Nanobody replacements against a Tremellomycetes TUDOR domain-containing protein

The target is the hypervirulence associated protein TUDOR domain-containing protein from Tremellomycetes.

Target sequence: MASPNKPPALLPDHTYIHVSSDLPPDAIAAAVSSSSQPDVKLEYRGPVGELDGEYIFEVASKAGEPVKRSGDLWSAKGDSVVHSVRSVPGVGSAEVLEHKQRSKRDEF

Starting nanobody, numbered sequentially along the chain: QVQLVETGGGLVQPGGSLRLSCTASGFTISNSYMTWYRQAPGKQRELVAVISPDGSSANYTDSVRGRFTISRDNTKNMVYLQMNSLKPEDTAVYYCNVARSNSWGQGTQVTVSS

The predicted pose of the binder on its target:
Amino acid sequence: MASPNKPPALLPDHTYIHVSSDLPPDAIAAAVSSSSQPDVKLEYRGPVGELDGEYIFEVASKAGEPVKRSGDLWSAKGDSVVHSVRSVPGVGSAEVLEHKQRSKRDEF
Amino acid sequence: QVQLVETGGGLVQPGGSLRLSCTASGFTISNSYMTWYRQAPGKQRELVAVISPDGSSANYTDSVRGRFTISRDNTKNMVYLQMNSLKPEDTAVYYCNVARSNSWGQGTQVTVSS
């Protein structure tokens, strides 16, 4: 049974943000994409387990292409994107998911 | 019984205005973010607007920003959507809801047609 506080298995080299909020997830995506981040959008991927108000978003370009976790866009804009999400009224927290490997030796 | 009832829809010409109302019964909305969504035929339901519990903050999807205004009256347990400069693309069933609820009412039909 999956842990309710952990995201589902995530695709390598994609960028995900865990958001805690009283807002519905599409309101968060709209607030980020409309005025504060012209280069990216957030795509809602689902809840953390059965936790209400705990969301996983993937970061994509405006064209819908994944923003690579190791890529130049994220290197240049990642801190600004996270700040924009944290700044949305009604967002309690936001943090980039660190994808851990399958064993202790496989620390990301 | 917990209910949200949407009213105020109708047929209007492009450029016209409508004011939608949402009445909550069986619970109080004063501590909740409140939303309007819409669903056009053959499309998924999409967010239109959201308003904070005390009404001090609101946000909108890009396609309605500057034309629609969400507001609330917590003393009447009501939420409103003022819709100006209506376009045919705004034709849909409009629903209000408590944020993060998956329980939807009947909605109110808005039809914008020349």

Nothing here is measured: all structures and all effects on binding are a model's predictions.

Step 1. T35F and R100K enter together. In the binder's CDR1, T35 grazes target P24. In CDR3, R100 lies against target D22, L23 and P24, hydrogen-bonds to the S21 backbone and forms a salt bridge with D52. Grafting the pair onto the starting design is predicted to loosen its grip greatly. No reliable binding pose emerges, and neither replacement can be blamed alone. The starting design remains the working design.

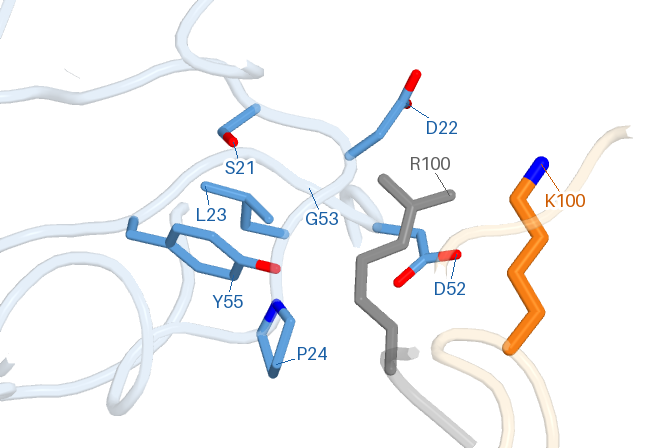
R100K overlaid on the earlier pose near target S21, D22 and D52, with the old side chain gray, the new one orange and target residues blue. The close-ups each come from a single predicted structure, whose polar contacts are dashed; the text follows the consensus of the predictions, so the two can differ.

Step 2. T35G removes the side chain that brushes target P24. The predicted effect is strongly unfavorable, and T35 stays. The model cannot place the variant with confidence. So light a contact hardly explains the loss; threonine may instead support the binder's local structure.

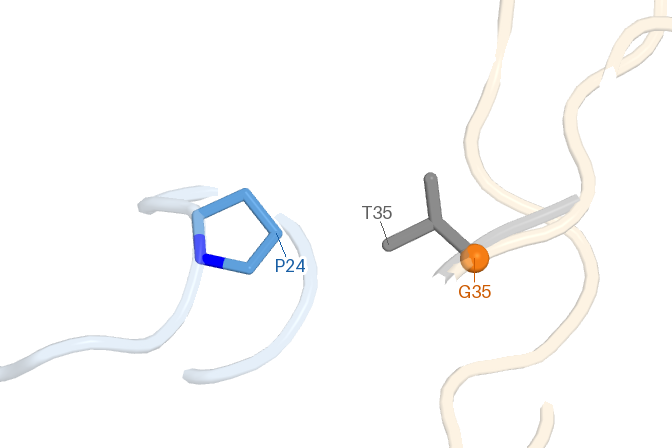
T35G overlaid on the earlier pose beside target P24.

Step 3. S57G replaces a CDR2 serine that just reaches target loop residue P89. Modelled with the target, the variant seems a weaker binder and is dropped. Its pose is uncertain. Glycine may both give up the small contact and make CDR2 more flexible.

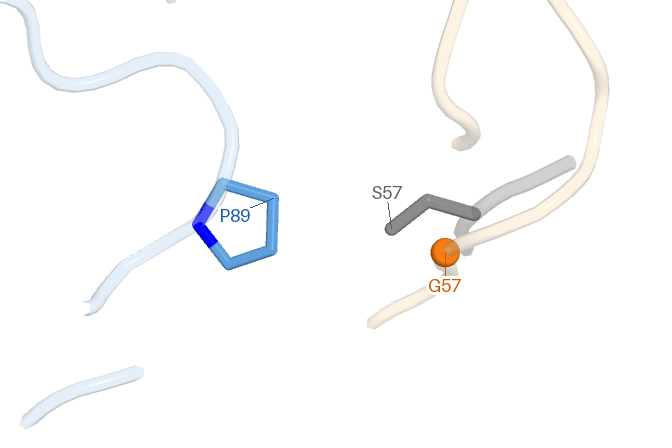
S57G beside target P89.

Step 4. Y33M is combined with S57G. Binder Y33, in CDR1, rests on target loop residues D22, L23 and G90, while S57 skims P89. The pair greatly loosens the predicted grip and is discarded. No dependable pose is found. The loss exceeds that of S57G alone, suggesting that flexible methionine substitutes poorly for a flat ring.

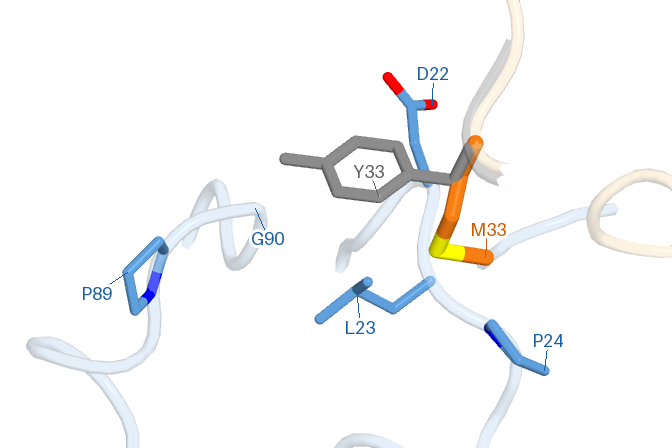
Y33M overlaid on the earlier pose near target D22, L23 and G90.

Step 5. Y33R and R100D replace the ring against target D22, L23 and G90 and the arginine paired with target D52. The computed effect is strongly unfavorable, so neither is kept. The complex has no trustworthy arrangement. Aspartate could be repelled by target D22 and D52, though its share cannot be separated from that of Y33R.

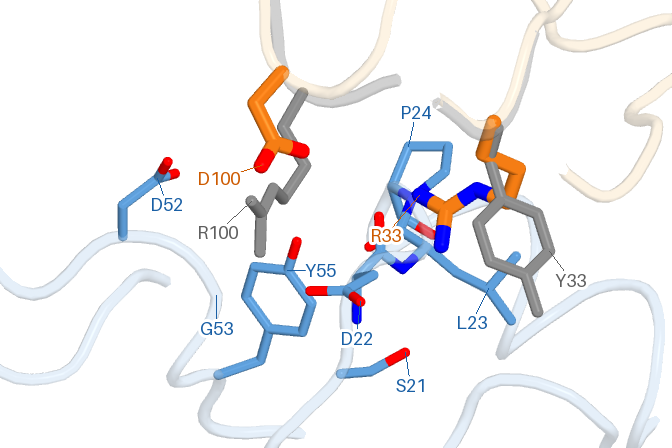
R100D and Y33R overlaid on the earlier pose near target D22, L23 and D52.

Step 6. Y33W comes with N59S. Binder Y33 contacts target D22, L23 and G90, and N59, in CDR2, sits against A31 on the target helix. The modelled variant seems a stronger binder and becomes the working design. W33 keeps L23 and G90 and trades D22 for P89, while S59 only brushes A31. The larger indole plausibly suits the nonpolar leucine and proline, but this step alone cannot divide the credit.

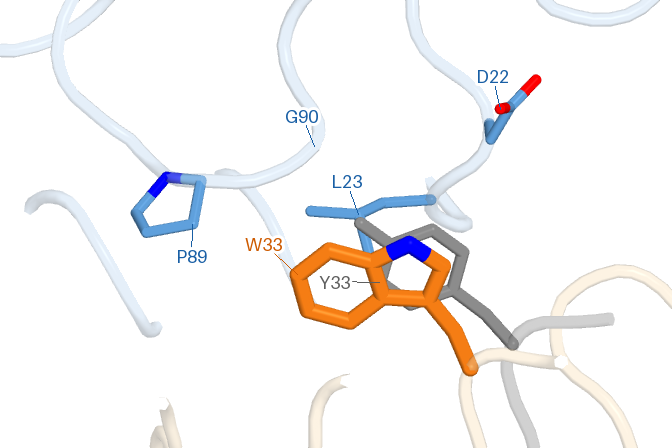
Y33W among target D22, L23, P89 and G90.

Step 7. S59K replaces the serine at the edge of target A31. Adding it to the working design is expected to weaken the grip sharply, and S59 stays. The model settles on no convincing pose. A long, charged side chain may be hard to accommodate beside this small, nonpolar helix residue.

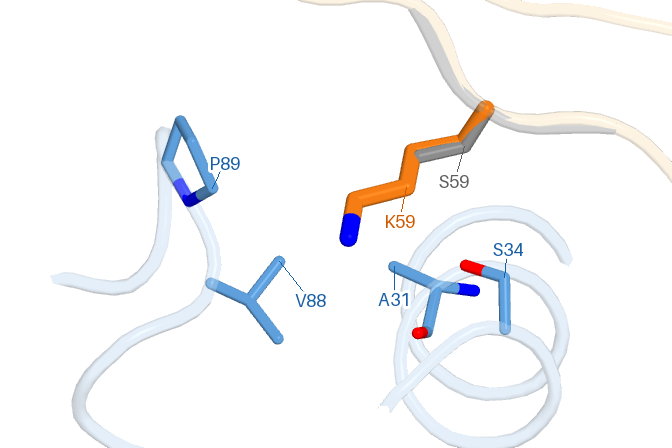
S59K overlaid on the earlier pose near target A31, S34 and P89.

Step 8. R100H replaces an arginine that now forms salt bridges with both target D22 and D52, alongside its S21 backbone bond and its contact with L23 and P24. The predicted effect is strongly unfavorable, and R100 stays. The variant's placement is unresolved. Histidine, shorter and mostly neutral, probably cannot span the same partners.

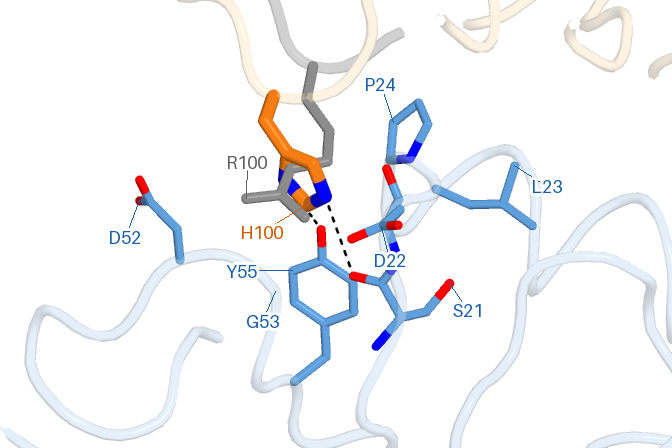
R100H near target S21, D22 and D52.

Step 9. S57R and R100L go in together. Binder S57 now rests against target P89, and R100 engages the target's S21–P24 stretch and D52. In the model, this variant looks a far weaker binder and is set aside. It yields no reliable pose. Leucine cannot form arginine's polar bonds, and R57 may crowd P89, but either could be responsible.

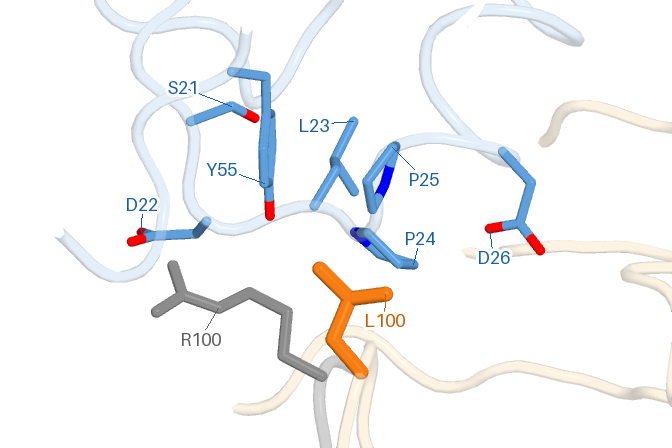
R100L overlaid on the earlier pose near target S21, D22, L23 and P24.

Step 10. W33S is paired with S59N. Binder W33 covers target L23, P89 and G90, and S59 lightly meets A31. The pair is predicted to loosen the grip greatly and is not carried forward. No firm pose results. Since the starting design accommodates N59, losing the large ring is the likelier cause.

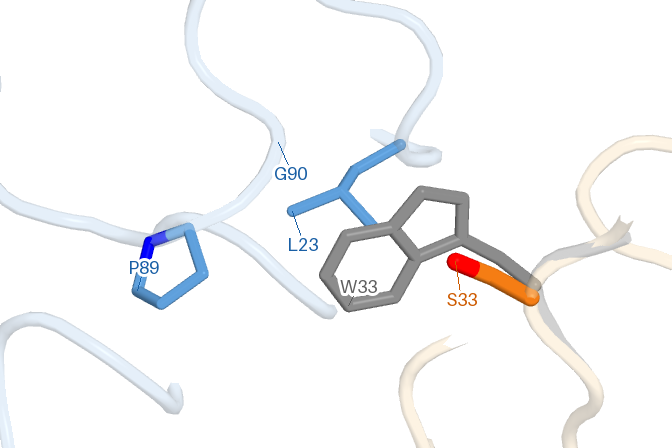
W33S overlaid on the earlier pose near target L23, P89 and G90.

Step 11. R100K, now alone, replaces the arginine linked to target S21, D22 and D52. The computed effect is strongly unfavorable, and R100 is retained. The model cannot dock the variant convincingly. Positive charge alone appears insufficient: arginine's flat guanidinium can donate hydrogen bonds across a wider span than lysine's amine.

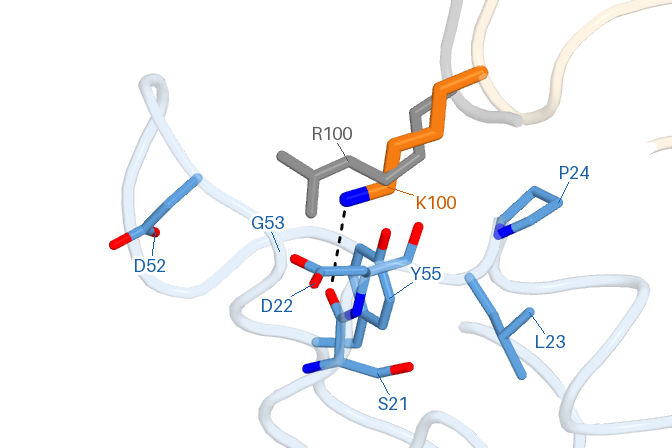
R100K near target S21, D22 and D52.

Step 12. W33Y restores tyrosine where the indole meets target L23, P89 and G90. The modelled variant seems a weaker binder, so W33 stays. Its pose is uncertain. Because S59 is unchanged, the comparison isolates an advantage for tryptophan, probably from its broader surface.

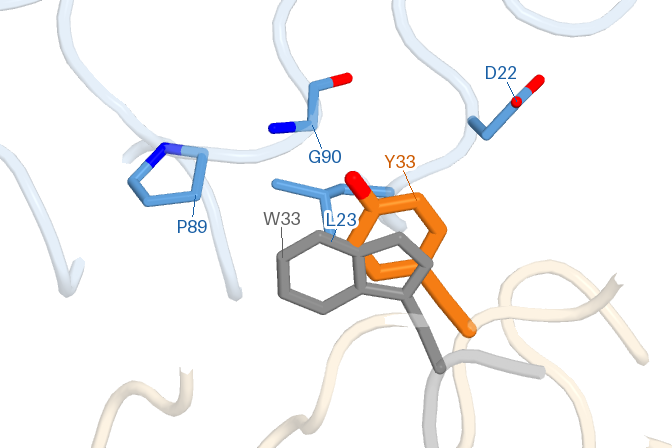
W33Y among target D22, L23, P89 and G90.

Step 13. V50W replaces a CDR2 valine that only grazes target L23 and A27. Grafting it onto the working design greatly improves the predicted grip, and this variant becomes the working design. W50 lies across A27, A30 and A31 on the target helix, and binder framework residue D62 gains a hydrogen bond to target S34. The small alanines likely leave an open, nonpolar surface that an indole covers and valine hardly reaches.

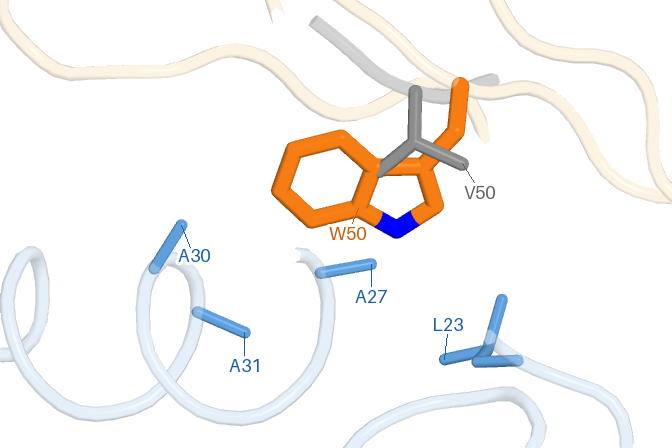
V50W near target L23, A27, A30 and A31.

Step 14. W33Y is tried with W50 present, again replacing the ring on target L23, P89 and G90. The predicted effect is strongly unfavorable, and W33 is kept. Y33 contacts target D22, L23 and G90 and hydrogen-bonds to the G90 backbone, but neither it nor binder S57 now rests on P89. The new bond apparently does not repay the lost nonpolar contact.

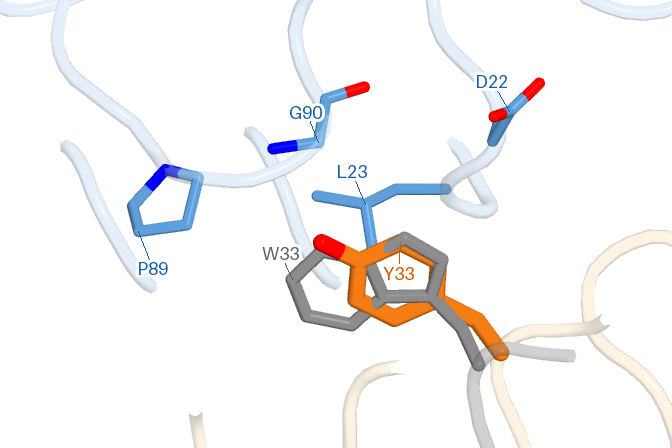
W33Y near target D22, L23, P89 and G90.

Step 15. R100N replaces the arginine that bridges target D22 and D52 and binds the S21 backbone. Modelled in the complex, the variant seems a weaker binder and is dropped. N100 hydrogen-bonds to the target's D22 backbone and to Y55, but the salt bridges and the contact with L23 and P24 are gone. The amide seems to compensate only in part.

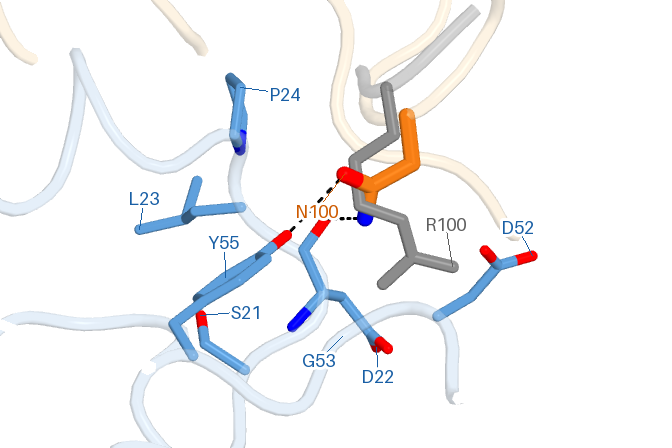
R100N near target S21, D22, D52 and Y55.

Step 16. W33F is combined with A99K. Binder W33 lies on target L23, P89 and G90, while A99, in CDR3, skims D22 and P24. The pair is expected to loosen the grip greatly and is discarded. No dependable pose appears. Phenylalanine may cover too little, or lysine may lack room despite the nearby aspartate.

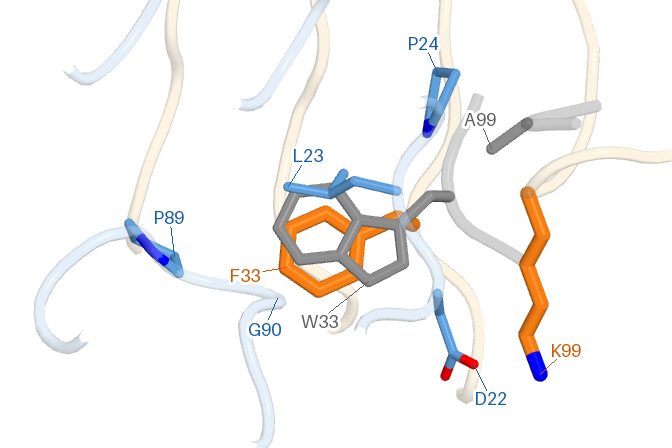
W33F and A99K near target D22, L23, P24, P89 and G90.

Step 17. W33F and S57M replace two binder residues that both rest on target P89, with W33 also reaching L23 and G90. The computed effect is strongly unfavorable, and the working design stands. The binding arrangement is unresolved. W33F recurs from step 16, which casts suspicion on the smaller ring, though it is never tested alone.

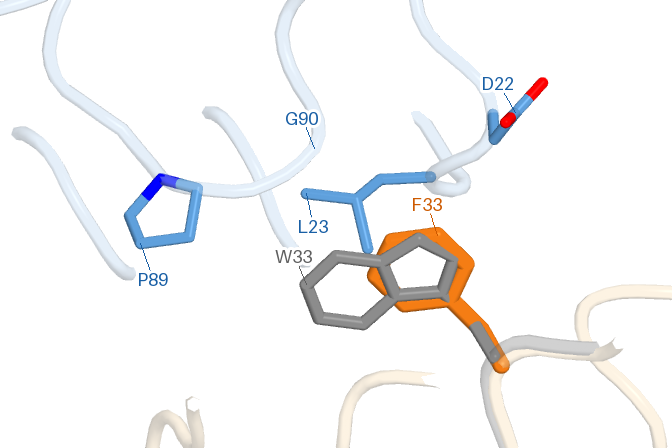
W33F overlaid on the earlier pose near target L23, P89 and G90.

Step 18. N102D replaces a CDR3 asparagine with no persistent target contact. The modelled variant seems about the same as a binder, and N102 stays. D102 also makes no lasting contact, so its charge probably sits too far from the target to matter.

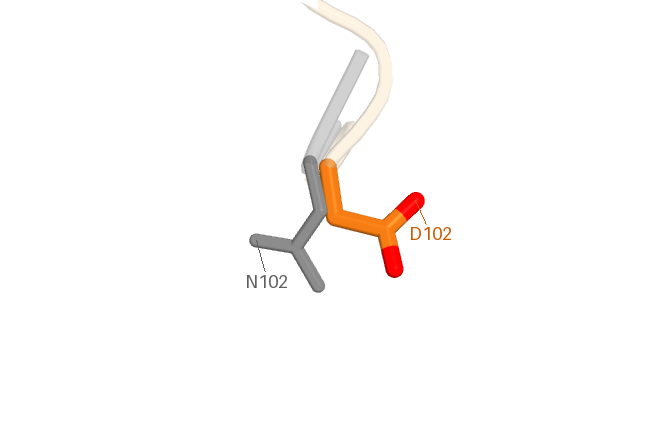
N102D, with no target residue close enough to be drawn.

Step 19. R100W replaces the arginine engaging target S21–P24 and D52. It is predicted to loosen the working design's grip greatly and is not kept. W100 holds no stable contact with the target. A bulky ring seems a poor match for a site organized around carboxylates and exposed backbone.

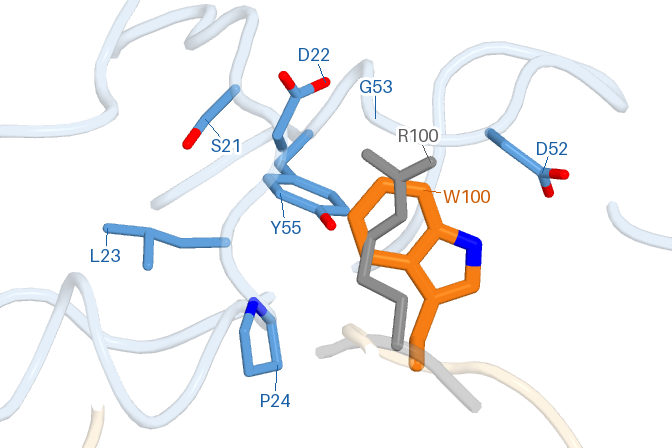
R100W near target S21, D22, P24 and D52.

The best design overall comes from step 13. It carries Y33W, V50W and N59S and is predicted to bind far better than the start, with a confidently modelled interface.

Final sequence: QVQLVETGGGLVQPGGSLRLSCTASGFTISNSWMTWYRQAPGKQRELVAWISPDGSSASYTDSVRGRFTISRDNTKNMVYLQMNSLKPEDTAVYYCNVARSNSWGQGTQVTVSS

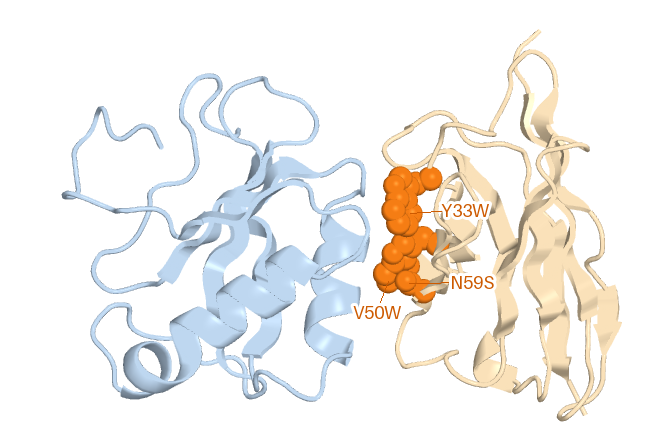
The whole final complex, with the target pale blue, the binder pale orange and side chains that differ from the start shown as orange spheres.

Against this target, the predictions favor broad aromatic cover of the nonpolar patches and arginine at the acidic one. Binder W50 covers target helix residues A27, A30 and A31, and W33 spans target loop residues L23, P89 and G90, where even tyrosine fares worse. Binder R100 pairs with target D22 and D52, binds the S21 backbone and lies along L23 and P24. Every alternative tried there lowers predicted binding, lysine included.

The binder framework completes the modelled interface: Y37 hydrogen-bonds to target D26, L47 rests on D26 and A27, and D62 and R65 hydrogen-bond to S34. These positions are never varied, so their preferences are unknown.

At the binder's margins, the predictions favor keeping T35, S57 and S59, although N59S has no demonstrated benefit of its own. They argue against glycine at 35 or 57 and lysine at 59. Large side chains at 35, 57 and 99 fare poorly too, but are seen only alongside other replacements. Position 102 accepts asparagine or aspartate with little predicted difference.